Scientist: The target is ribosomal protein uL18 from Bacteroides fragilis: MTTKIERRIKIKYRVRNKVSGTAARPRMSVFRSNKQIYVQIIDDLSGKTLAAASSLGMTEKLPKKEVAAKVGEIIAKKAQEAGITTVVFDRNGYLYHGRVKEVADAARNGGLKF

The starting design is a 65-residue minibinder: GYTKKEAIETLEELLDDAKEYNKMAAETAEDMLEDIKESSEDDFDEDTFDNGVEFILIMLLSKSQ

How does it sit?

Colleague: Its second and third helices lie across the target's strands. Binder M24 covers target A52, A53 and S54, while binder F55 nestles among target F31, Y38, V39 and Q40. Binder D31 hydrogen-bonds to target S33 and Y38. All structures and binding changes here are computed, not measured.

Scientist: What happens to affinity when the first step introduces D47→A/I58→Y?

Colleague: Predicted affinity holds steady. Binder position 58 keeps touching target I42 and adds hydrogen bonds to target Y13, D44 and T49, but losses elsewhere may offset them. Binder position 47 makes no lasting contact either way.

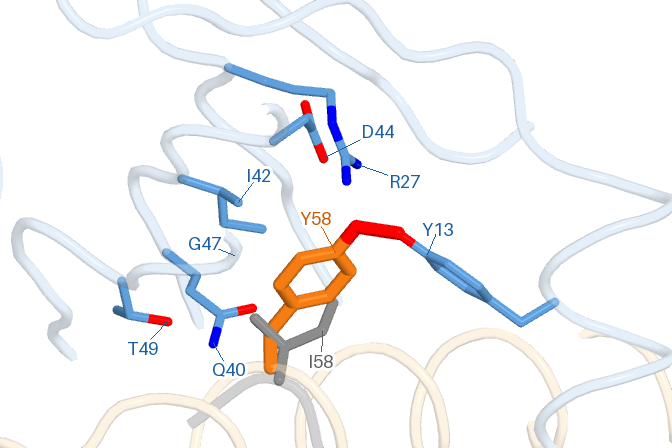
I58→Y near target Y13, I42 and D44, with the old side chain gray, the new one orange and target residues blue. Here and below, any dashes link polar atoms that lie close in one sampled model; the discussion ignores those that don't recur across predictions.

Scientist: What does Y2→T/E13→A/D50→E/I58→M mean for target engagement?

Colleague: No change is predicted. The methionine keeps target I42 and reaches target G47 and T49, and the pose shifts. The other new residues at most graze the target.

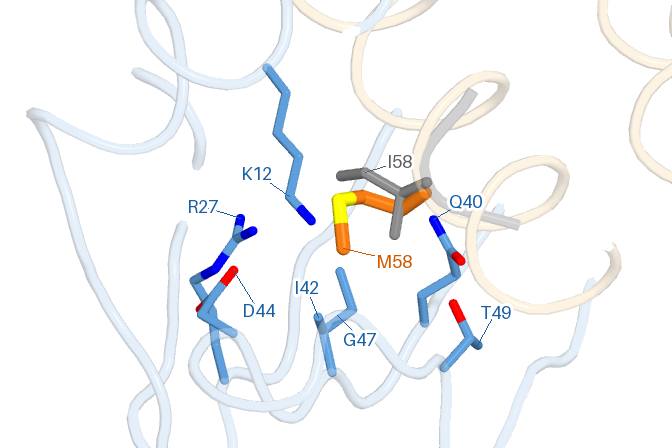
I58→M near target I42, G47 and T49.

Scientist: Does I58→Y/M59→T weaken or strengthen the association?

Colleague: Neither, as modelled. The tyrosine again hydrogen-bonds to target D44, while the shorter threonine largely lets go of target Q40. Gains and losses may cancel.

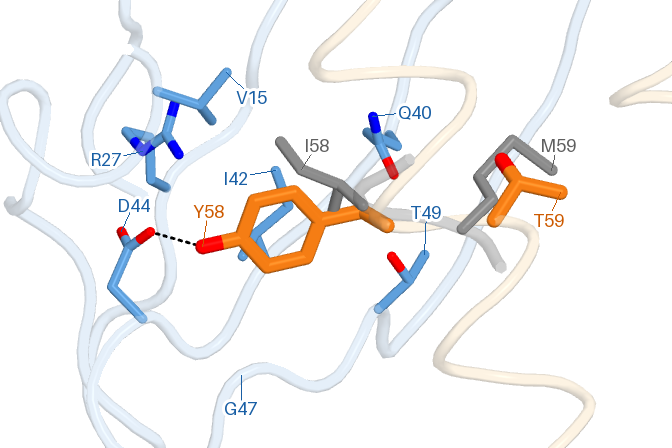
I58→Y/M59→T near target Q40, I42 and D44.

Scientist: What is the net effect of E13→D/K37→Q?

Colleague: No net effect is predicted, so the start remains the best design so far. Neither position has a steady partner beforehand, and the aspartate only brushes target T2.

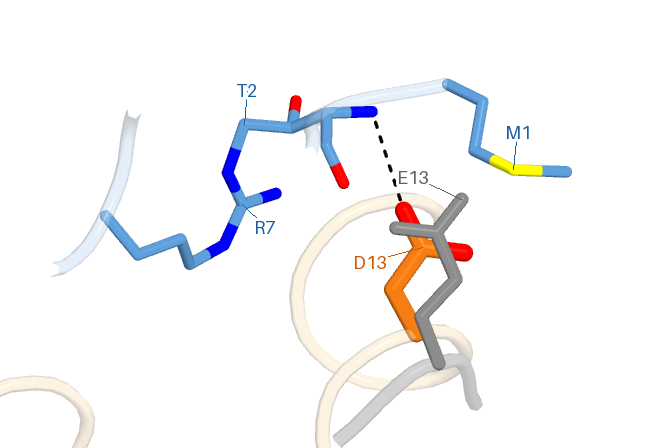
E13→D near target M1, T2 and R7.

Scientist: What happens to affinity with M32→I/F55→G?

Colleague: Predicted affinity falls. Glycine keeps the backbone hydrogen bond to target Q40 but has no ring to rest against target F31, Y38 and V39. The isoleucine also draws back from target F31, so lost hydrophobic packing is the likely cause.

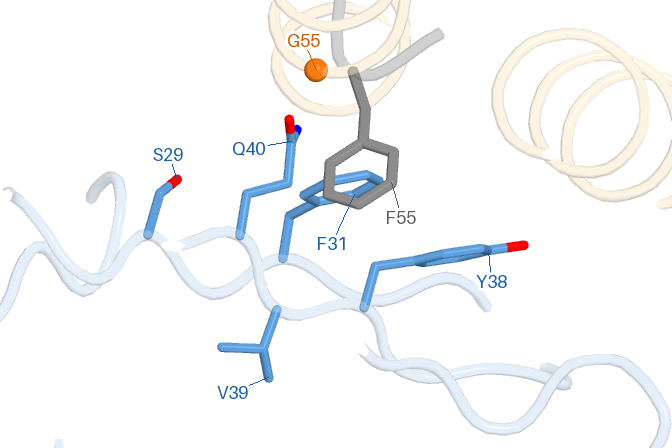
F55→G near target F31, Y38, V39 and Q40.

Scientist: How does engagement respond to D17→L/T28→A/D47→E/D50→L?

Colleague: It is predicted to strengthen, making this the best design so far. Binder L17 replaces an unengaged aspartate and lies against target R8 and I9, while binder E47 gains a salt bridge to target R14. Binder A28 keeps target Y38, and binder L50 still only skims target K12. Reaching the target's helix plausibly helps, though no mutation is isolated.

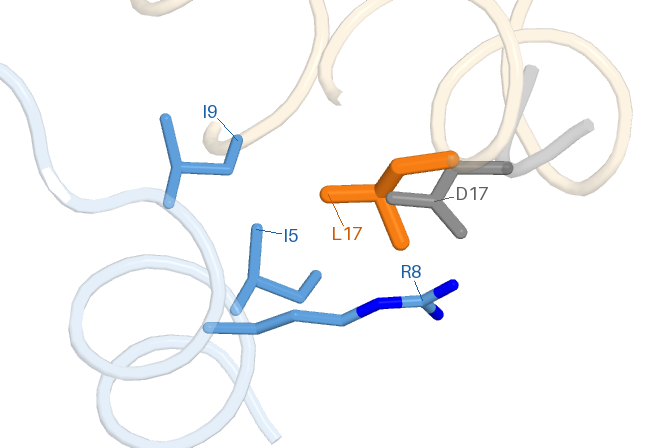
D17→L near target I5, R8 and I9.

Scientist: Does adding E13→I/Y21→F weaken or strengthen the association?

Colleague: Neither, by prediction. The phenylalanine settles closer to target M1, but the isoleucine stays marginal, like the glutamate before it.

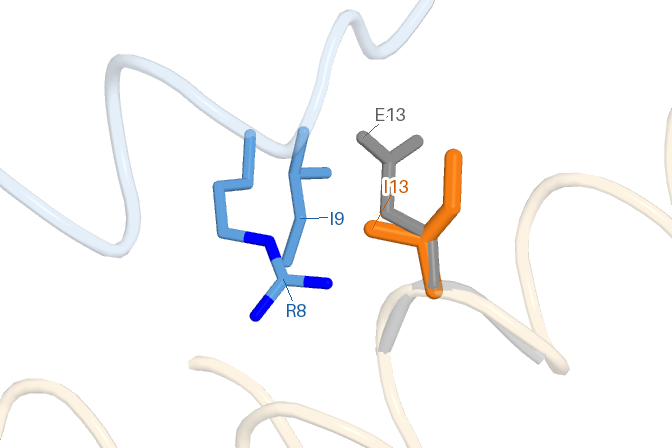
E13→I near target R8 and I9.

Scientist: What is the net effect of E13→D/M32→H?

Colleague: A predicted gain in binding, and both mutations carry forward. Binder position 13 goes from grazing target R8 to resting on target I5, and histidine takes over methionine's contact with target F31. Binder M24 and A28 gain contacts with target Y38 and F31 respectively, perhaps outweighing a lost salt bridge to target K35. Either mutation could be responsible.

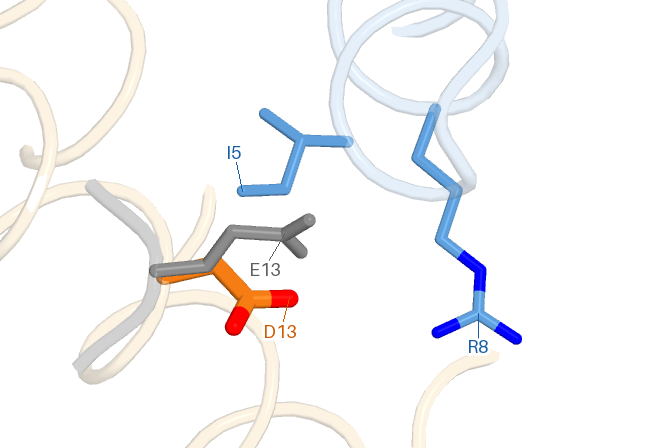
E13→D near target I5 and R8.

Scientist: What happens to affinity with M59→L/L61→R?

Colleague: It is predicted to fall. Binder position 59 still meets target Q40, and binder position 61 still skims target G47. Binder E54 loses target Y13, but the contacts offer little explanation.

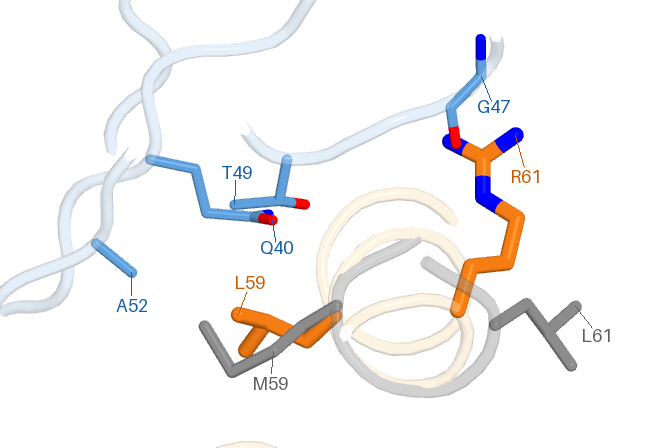
M59→L/L61→R near target Q40, G47 and T49.

Scientist: What follows for engagement from Y2→W/D13→E/E38→R/M59→G?

Colleague: Much weaker engagement is predicted, although the tryptophan spreads over target R8, I9 and K12 and the glutamate pairs with target R8. Glycine gives up most contact with target Q40 and may destabilize the binder's helix. The arginine finds no partner and may be unwelcome near this basic target.

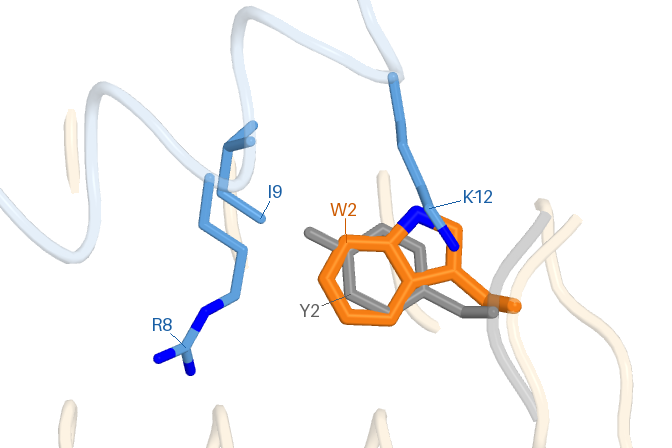
Y2→W near target R8, I9 and K12.

Scientist: Does T10→I/E27→H/V53→A/L61→R weaken or strengthen the association?

Colleague: Neither, as computed. Binder I10 picks up target I9 as binder A53 retreats from it, possibly an even trade. The histidine keeps target L56, and the arginine forms a salt bridge with target E6.

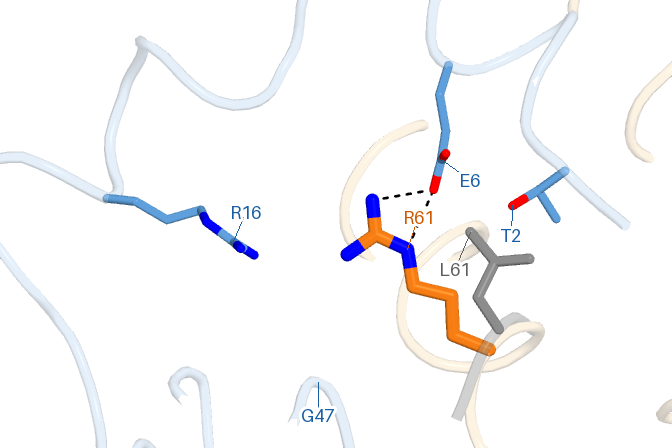
L61→R near target E6 and G47.

Scientist: What is the net effect of D13→M/E27→M/E34→Y/G52→W?

Colleague: A large predicted loss. Both methionines preserve existing contacts, but the tyrosine forfeits the salt bridge to target K35. The tryptophan presses against target F31, R32 and Y38 while binder A28 and H32 lose target F31, which suggests crowding.

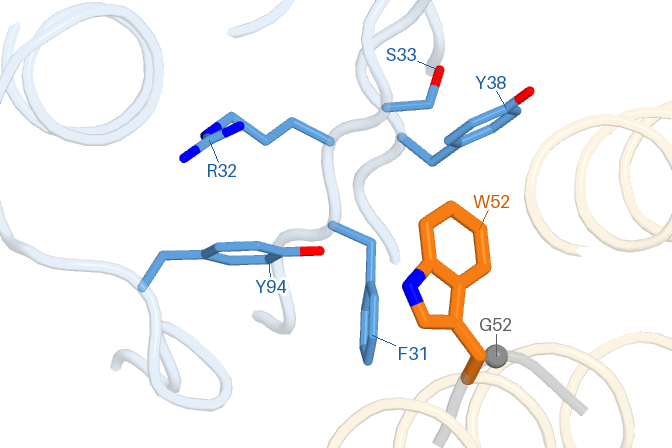
G52→W near target F31, R32 and Y38.

Scientist: What happens to affinity with A28→D/D31→E/M59→E/S62→M?

Colleague: Predicted affinity falls sharply. The variant cannot be placed reliably, so its contacts are unknown. Plausibly, aspartate is costly to bury where alanine meets target F31 and Y38, and lengthening binder D31 disturbs its hydrogen bonds to target S33 and Y38.

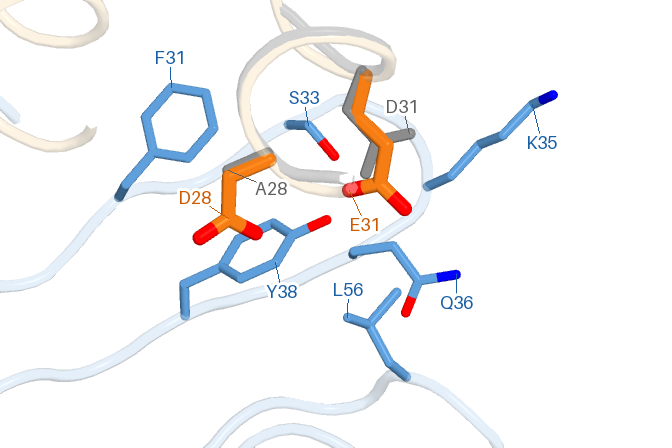
A28→D/D31→E laid onto the earlier design's pose, near target F31, S33 and Y38.

Scientist: What does M24→R/L57→A do to engagement?

Colleague: It is expected to weaken. Arginine abandons methionine's seat on target Y38, A52 and A53, alanine scarcely reaches the leucine's partner, target I9, and the pose shifts. Both changes remove hydrophobic contact, a likely cause.

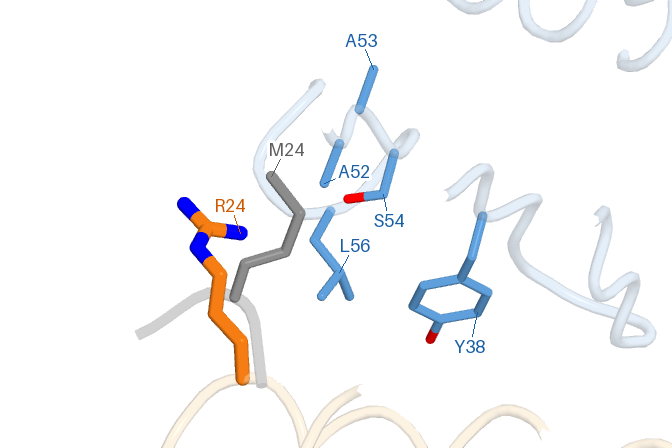
M24→R near target Y38, A52, A53 and S54.

Scientist: Does D13→E/A28→I weaken or strengthen the association?

Colleague: It weakens the modelled association. The glutamate loses target I5. Isoleucine still touches target F31 and Y38, but neighbouring binder M24 and D31 lose some packing, perhaps because of its bulk.

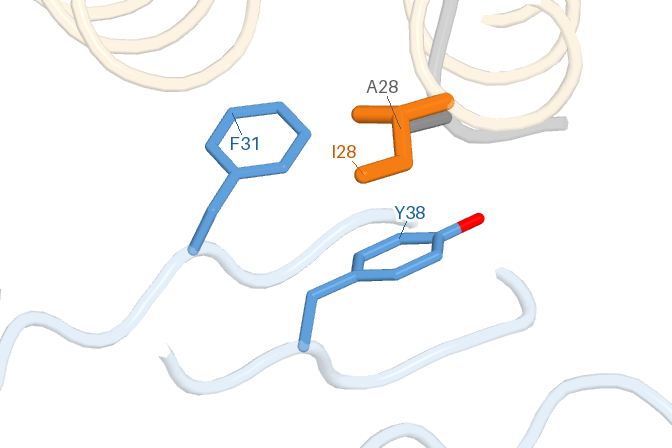
A28→I near target F31 and Y38.

Scientist: What is the net effect of E9→Q/M59→Q/L61→K/K63→E?

Colleague: A large loss in predicted binding. Binder position 59 trades packing against target Q40 for a hydrogen bond, the new lysine reaches target T2, and the other two have no steady partner. Binder A28 loses target F31 and binder F55 loses target S29 and V30, suggesting a looser central patch.

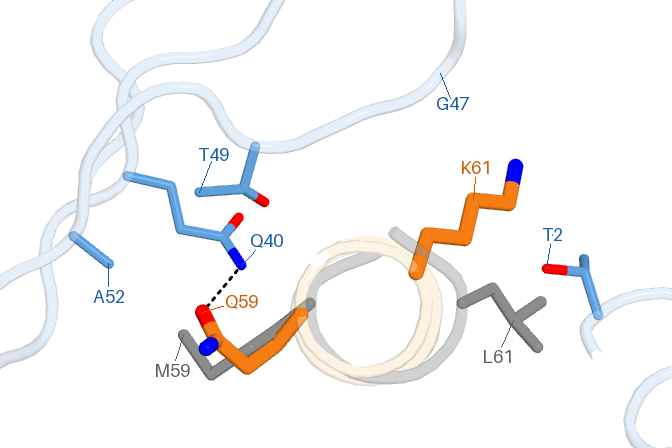
M59→Q/L61→K near target T2, Q40 and G47.

Scientist: What happens to affinity with D13→E/F55→Y?

Colleague: Predicted affinity drops steeply. Tyrosine keeps target F31, Y38 and Q40 but loses target S29, V30 and V39, so its hydroxyl may fit poorly. The glutamate also leaves target I5 and may share the blame.

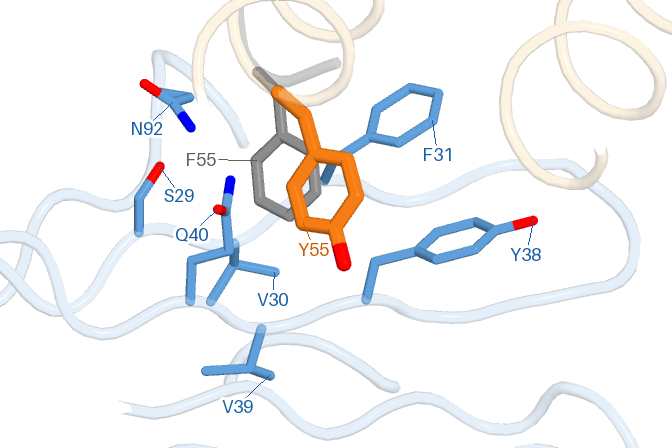
F55→Y near target S29, V30, F31 and V39.

Scientist: Which design is best overall?

Colleague: The one carrying E13→D/D17→L/T28→A/M32→H/D47→E/D50→L, which has a confidently modelled interface and is predicted to bind far better than the start: GYTKKEAIETLEDLLDLAKEYNKMAAEAAEDHLEDIKESSEDDFDEETFLNGVEFILIMLLSKSQ

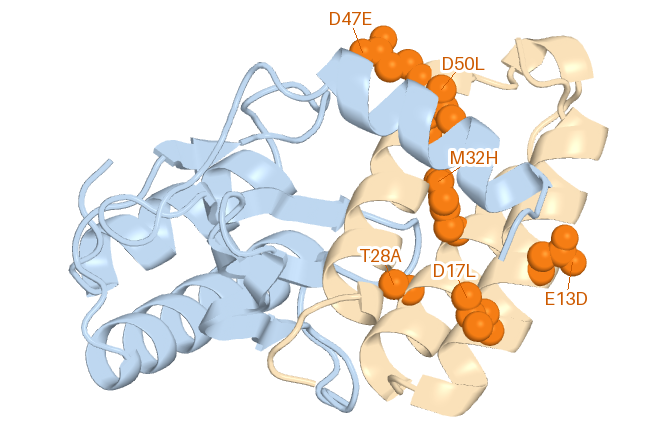
The final complex, with the target pale blue, the binder pale orange and side chains that differ from the start as orange spheres.

Scientist: So what does this target want from a binder?

Colleague: The predictions favor a snug, mostly hydrophobic patch over the strands around target F31 and Y38. On the binder, that means phenylalanine at 55, methionine at 24, small residues at 28 and 52, and H32 alongside. Binder M59 suits target Q40, though threonine is tolerated in one combination, and binder position 58 accepts several large side chains.

Around that patch, they favor acidic binder D31, E34 and D35 facing the target's S33 to K35 loop. Against the target's helix, binder V53 and L57 cover target I9, binder D13 meets target I5, binder L50 meets target K12, and binder N51 and E54 make polar contacts with target R16.

They disfavor charge at binder positions 24 and 28, bulk at 28 and 52, glycine or tyrosine at 55, and glycine, glutamine or glutamate at 59. Every step combines mutations, so each of these preferences is an inference.